# Changing a nanobody against the molybdopterin synthase catalytic subunit

The target is the bacterial molybdopterin synthase catalytic subunit: MTEPVRIQAADFSQDEEIRALKASSKRMGGIATFLGCARDFSEGRSVSEISFDAYGSMALAEMNKLRSEAIERFKLLDARIVHRIGTVKGGDNIVFIAAGAEHRAAAFDGCRWMIDELKQRVPIWKKEITPQGDSWVTPHP

The starting nanobody, numbered sequentially rather than by an antibody scheme: DVQLQASGGGSVQAGGSLRLSCVASQNIFEGYLSGWYRQVPGSQRERVALIKDDQTAYAGSVEGRFTISRDNAKNSIYLQMNNLKPEDSAVYYCRAFAGTSYWGQGTQVTVSS

Here is the predicted structure of the unmutated complex.
């Protein structure tokens, strides 16, 4: 059985994550999920590869805290978060979040909250690789 | 109610330095995640630097040039910005994650080439 919060280079299976979530409680009336995927085009530019770098121990600690806070704040029965690192290509999986609750409203709210906070709190950065070189993802006018 | 006050922005030539300060009205930095974010018009805010306890993390575009720090006695975090580049021009915001999220109002940094 995989840990509920992971940072890994290897791909993940949505089915396995959902199965693990359901195994933690039979009281789940609703599961909401988010799957983040790599795009092959961003900000008007073609993107050949995307690289994810992480401050490992800090990132994992914050992801675990995020899961715990979501469970408490939204009264979730359980939650799972896995984020990839390293190089991915267009169409590849990046991040999966699952929130299980007795009712669907809490599941949706918790899942949405977790991805929004993950993008703000977890020190994982995206670098887009183009034919002319790489650049960290930056604000665009 | 907790308020964050960011200051220290201004105009500087490329290669120059600035130090941003963020003062909290209550002790909300010690033991909690906090950081600096920046935003240019038309874009989402991006994470620049994060700090929690003895750990720090930086965006690749600023690593080696920017340093985040915390002074618990003054309820403050700082961002020392060295070797500034025109692409560092933005409104900079501080944020703390203490039970809930608190934002400062922002301070403008403008780097001319």
């Amino acid at each position: 059985m995989t840990e509920p919060v992971r940072i890994q280079a290897a791909d993940f299976s949505q089915d396995e994550e959902i199965r693990a979530l359901k195994a933690s409680s039979k009281r789940m009336g609703g599961i909401a999920t988010f799957l983040g995927c790599a795009r092959d085009f961003s900000e008007g530019r073609s993107v050949s590869e995307i690289s994810f770098d992480a401050y490992g121990s800090m990132a994992l600690a914050e992801m675990n805290k995020l899961r715990s806070e979501a469970i408490e704040r939204f009264k979730l029965l359980d939650a799972r978060i896995v984020h990839r690192i390293g190089t991915v290509k267009g169409g590849d999986n990046i991040v999966f979040i699952a929130a299980g609750a007795e009712h669907r409203a809490a599941a949706f709210d918790g899942c949405r909250w977790m991805i929004d906070e993950l993008k703000q709190r977890v020190p994982i950065w995206k670098k887009e690789i183009t034919p002319q070189g790489d650049s960290w993802v930056t604000p665009h006018p | 109610d907790v308020q964050l006050q960011a200051s220290g922005g201004g105009s500087v030539q490329a290669g120059g330095s600035l130090r941003l300060s963020c003062v909290a009205s209550q002790n909300i930095f010690e033991g909690y995640l906090s950081g600096w974010y920046r935003q240019v018009p038309g874009s989402q805010r991006e994470r620049v630097a994060l700090i929690k306890d003895d750990q720090t993390a930086y965006a690749g575009s600023v690593e080696g040039r920017f340093t985040i720090s915390r002074d618990n006695a003054k309820n403050s975090i700082y961002l020392q910005m060295n070797n500034l580049k025109p692409e560092d021009s933005a409104v900079y915001y501080c944020r703390a994650f203490a039970g809930t999220s608190y934002w400062g109002q922002g301070t403008q940094v403008t780097v001319s080439s």

All structures and shifts in binding are computed predictions, unconfirmed by measurement.

## Step 1: A59I + F97Q

With A59I + F97Q, predicted affinity falls sharply. In the parent, meaning the best design so far, A59 in CDR2 rests against target W125, and F97 in CDR3 lies against target R121. The variant has no reliable modelled placement. Isoleucine may crowd the tryptophan, or glutamine may poorly replace a flat ring beside arginine, but the pair cannot be separated. The starting design remains the parent.

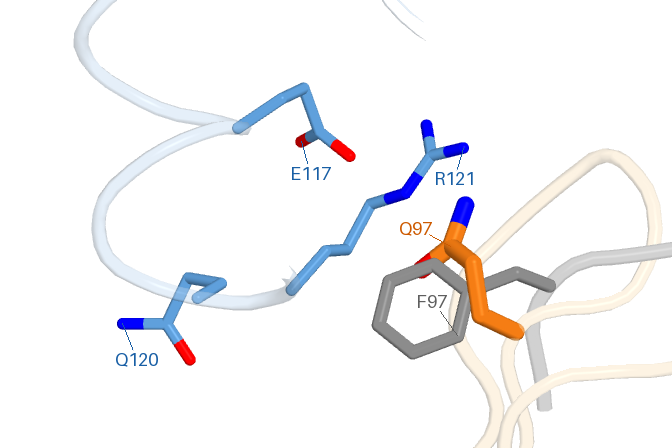
F97Q near target E117, Q120 and R121, with the old side chain gray, the new one orange and target residues blue. Each close-up shows one of several predicted models, with close polar atoms joined by dashes; the description keeps to bonds found in a majority of the models.

## Step 2: A57N + T100G

A57N + T100G is predicted to be very damaging and is dropped. The parent's A57, in CDR2, nestles against target Y55, P123 and W125, whereas its T100, in CDR3, makes no lasting contact. No convincing complex emerges for the variant. A larger, polar asparagine plausibly fits badly among three rings, although glycine could also loosen CDR3.

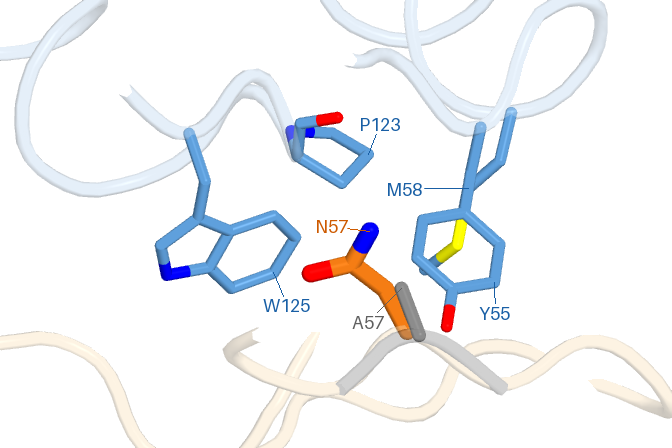
A57N overlaid on the parent's pose, beside target Y55, M58, P123 and W125.

## Step 3: L50I + I51F

The nanobody carrying L50I + I51F is much less likely to bind, by the model. In the parent's CDR2, L50 sits against target P123 and I51 only grazes target M58. The variant's position is too uncertain to assign contacts, and this step alone cannot apportion blame. Neither change is kept.

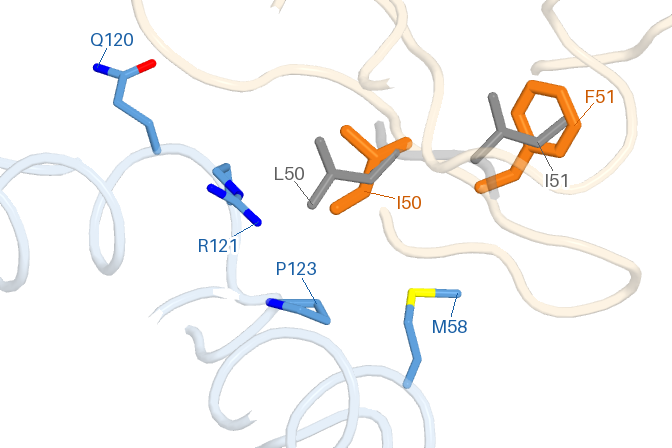
L50I + I51F with target M58, Q120, R121 and P123.

## Step 4: L50I

L50I alone is predicted to be severely harmful, so it suffices for a loss like that in step 3. Again the nanobody cannot be placed with confidence. Isoleucine matches leucine in size and hydrophobicity but branches closer to the backbone, which suggests that the fit against target P123 depends on shape. The parent keeps L50.

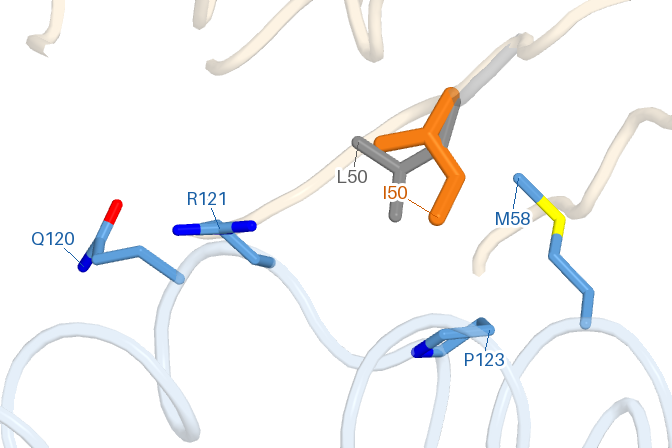
L50I superimposed on the parent's pose, near target M58, Q120, R121 and P123.

## Step 5: A57W

The A57W variant is expected to be a far weaker binder and is discarded. Alanine's methyl group meets target Y55, P123 and W125, while tryptophan yields no dependable arrangement. An aromatic ring might seem a natural partner for these residues, but the likely reading, consistent with step 2, is that there is little room.

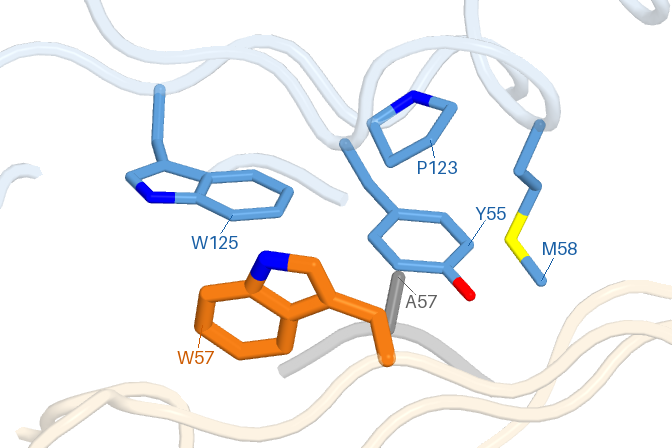
A57W among target Y55, M58, P123 and W125.

## Step 6: F97M

Predicted affinity falls with F97M, and the parent stands. Methionine still lies against target R121, but binder R95 loses both its hydrogen bond and its packing with target Q120. The rigid phenyl ring may organize this part of CDR3 better than a flexible chain does. A change can preserve its own contact while costing a neighbor's.

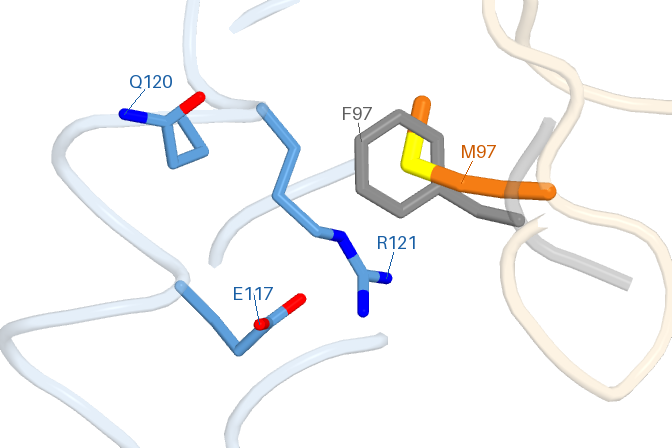
F97M beside target E117, Q120 and R121.

## Step 7: L50P + F97W

L50P + F97W makes binding far less likely, by the model, and is set aside. It alters the side chains facing target P123 and R121, and leaves no trustworthy complex to inspect. Proline restricts the backbone and removes an amide hydrogen at a position already shown to be sensitive. That could account for the loss, so F97W alone remains unjudged.

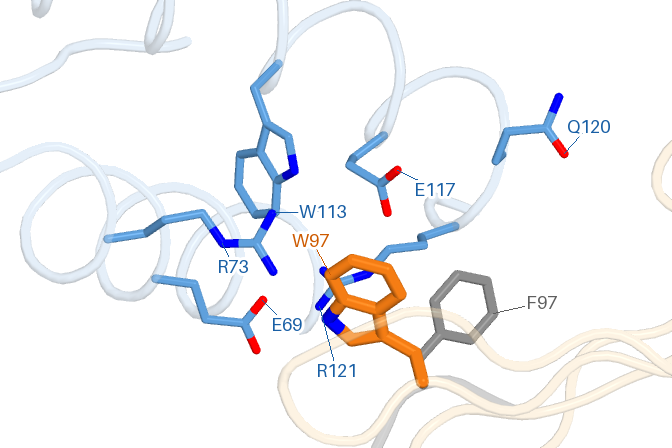
F97W laid onto the parent's pose, with target E69, R73, W113, E117, Q120 and R121.

## Step 8: K52R

K52R is predicted to be advantageous, and this variant becomes the parent. The CDR2 lysine forms a salt bridge with target E62, close to the positive target K65. Arginine keeps the bridge and adds packing against K65, while also approaching the positive target R121. Its broad guanidinium group spreads the charge, and the extra contact may outweigh the repulsion.

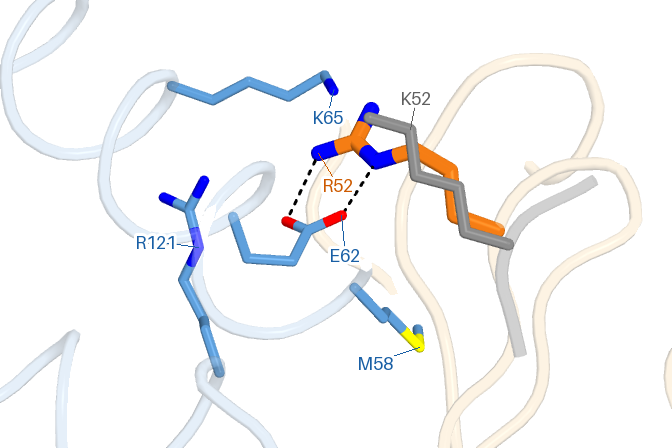
K52R with target M58, E62, K65 and R121.

## Step 9: Y32N + T56L

Predicted affinity rises with Y32N + T56L, and both changes join K52R in the parent. Binder position 32, in CDR1, has no persistent target contact before or after. Position 56, in CDR2, only brushes target Y55 and M58 as either residue. A salt bridge that the previous parent makes between its R95 and target E117 is lost. The contacts do not explain the gain, and neither change can be credited alone.

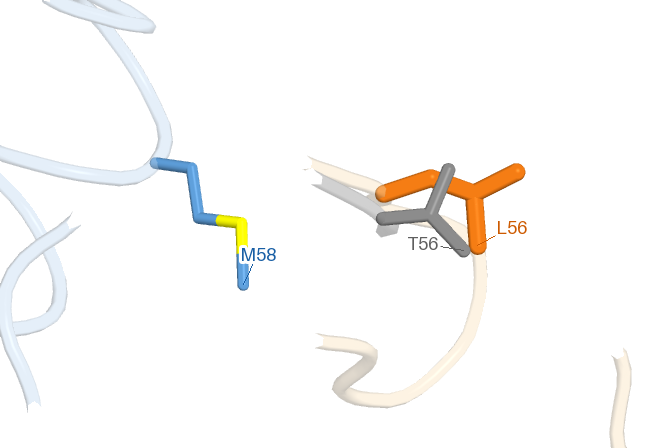
T56L next to target M58.

## Step 10: L50Q

L50Q is expected to give a weaker binder and is not retained. Glutamine trades leucine's packing against target P123 for a hydrogen bond to the backbone of target R121. Binder R52 also ceases to sit near that arginine's like charge. Both sound useful, yet apparently they do not repay the lost nonpolar contact and the cost of taking an amide out of water.

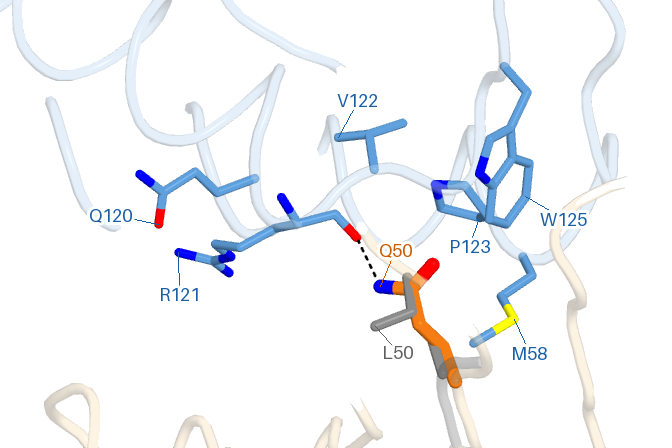
L50Q near target M58, Q120, R121, V122, P123 and W125.

## Step 11: R52Q + Y58W

R52Q + Y58W is predicted to be highly damaging, leaving the parent unchanged. Neutral Q52 gives up the salt bridge to target E62 and only skims target M58, E62 and K65. Also in CDR2, W58 retains the hydrogen bond from its backbone to target Y55, but binder E63 loses its own bond to that tyrosine. Either loss could contribute.

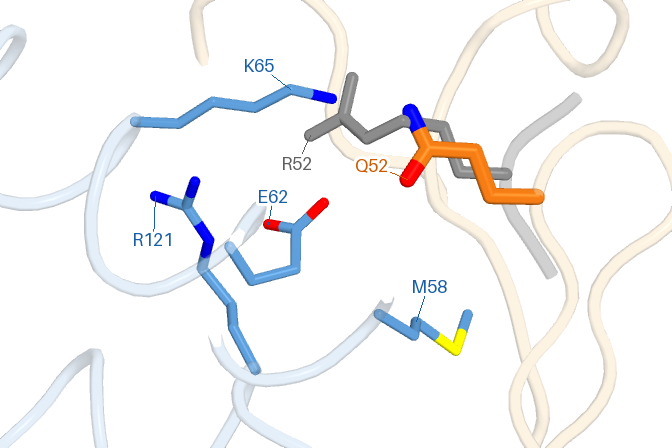
R52Q beside target M58, E62, K65 and R121.

## Step 12: L56M

L56M is predicted to be tolerated, with no clear gain, so the parent keeps L56. Methionine, like leucine, makes only glancing contact with target Y55 and M58. This marginal position seems not to distinguish two hydrophobic side chains of similar size.

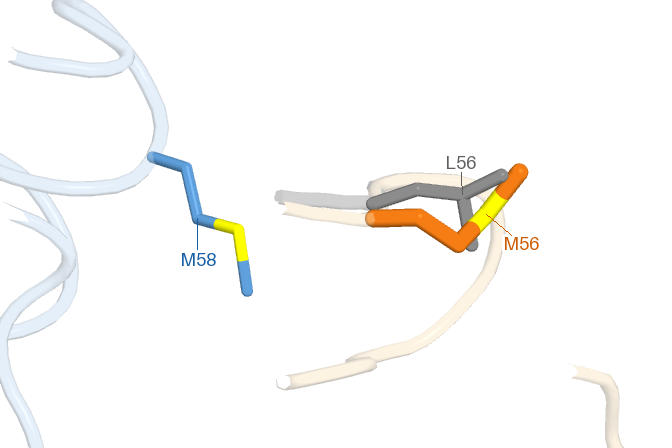
L56M alongside target M58.

## Step 13: I28V

Predicted affinity stays about level with I28V, which is not carried forward. Neither residue at this CDR1 position engages the target steadily, so trimming one carbon presumably leaves the interface as it is.

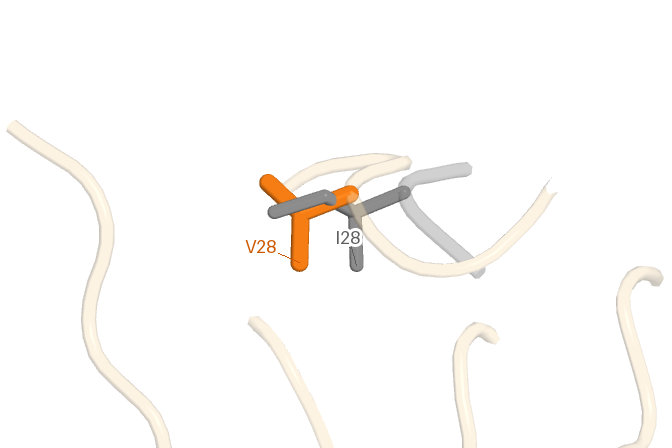
I28V, with no target residue near enough to draw.

## Step 14: L50Y

L50Y is predicted to be very harmful and is rejected. Where leucine meets target P123, tyrosine contacts target R121, P123 and W125 and hydrogen-bonds to the backbone of target Q120. Binder R52 is also no longer close to target R121. However, the binder's framework residue R47 loses its hydrogen bond to the backbone of target K119. The bulky ring may gain its contacts by disturbing the surrounding fit.

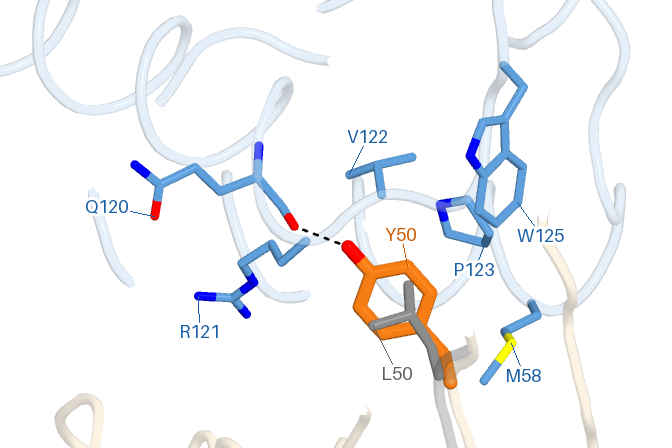
L50Y with target M58, Q120, R121, V122, P123 and W125.

## Step 15: R52V

With R52V the nanobody is less likely to bind, by the model, so R52 stays. Valine settles against target M58 but forfeits the bridge to target E62 and the packing with target K65. Elsewhere, binder A57 gains contact with target M58, binder F97 reaches target E69, and binder R95 regains its bridge to target E117. These additions appear not to compensate. As in step 11, the result points toward a long, positive side chain here.

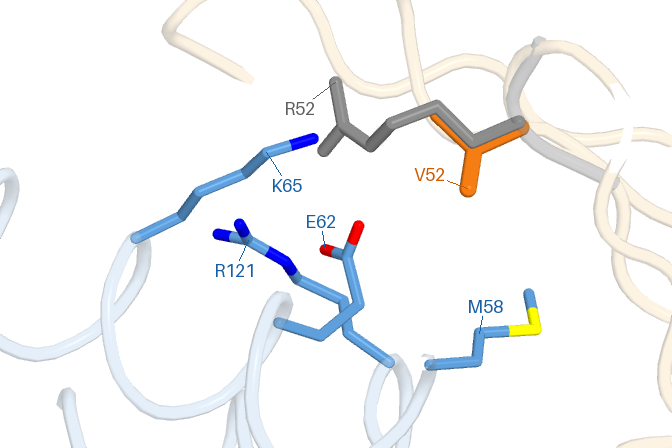
R52V near target M58, E62, K65 and R121.

## The resulting design

The best design is K52R + Y32N + T56L, from step 9. It is expected to be a much stronger binder than the starting nanobody, although its interface is modelled with only moderate confidence.

Its sequence: DVQLQASGGGSVQAGGSLRLSCVASQNIFEGNLSGWYRQVPGSQRERVALIRDDQLAYAGSVEGRFTISRDNAKNSIYLQMNNLKPEDSAVYYCRAFAGTSYWGQGTQVTVSS

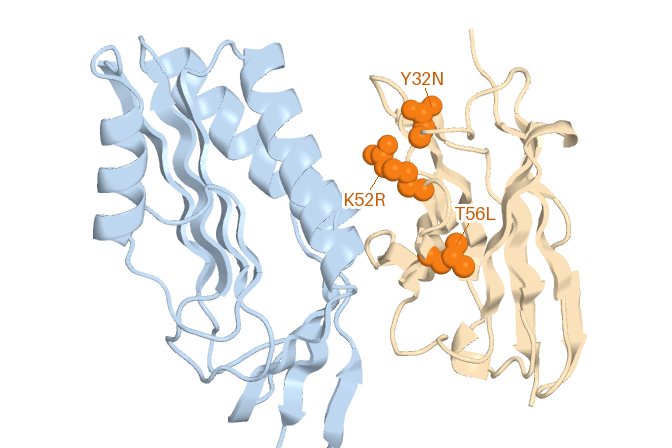
The whole final complex, with the target pale blue, the binder pale orange and side chains that differ from the start as orange spheres.

## What the predictions favor

The modelled interface relies heavily on the nanobody's framework and CDR2. Binder R47 hydrogen-bonds to the target backbone at K119, V122 and I124, binder Y37 to the backbone of target Q120, and binder E63 to target Y55. These binder residues are never varied, so their importance is inferred from contacts alone.

In CDR2, the predictions favor leucine at 50 against target P123, a small alanine at 57 among target Y55, P123 and W125, and arginine at 52 to pair with target E62. In CDR3, they prefer phenylalanine to methionine at 97, against target R121. Binder N32 and L56 are favored as a pair, for unclear reasons, while L56M and I28V appear harmless.

The predictions argue against differently branched, polar or aromatic replacements at binder position 50, bulk at 57, and removal of the charge at 52. On this surface, they favor preserving a close fit over adding contacts that displace existing ones.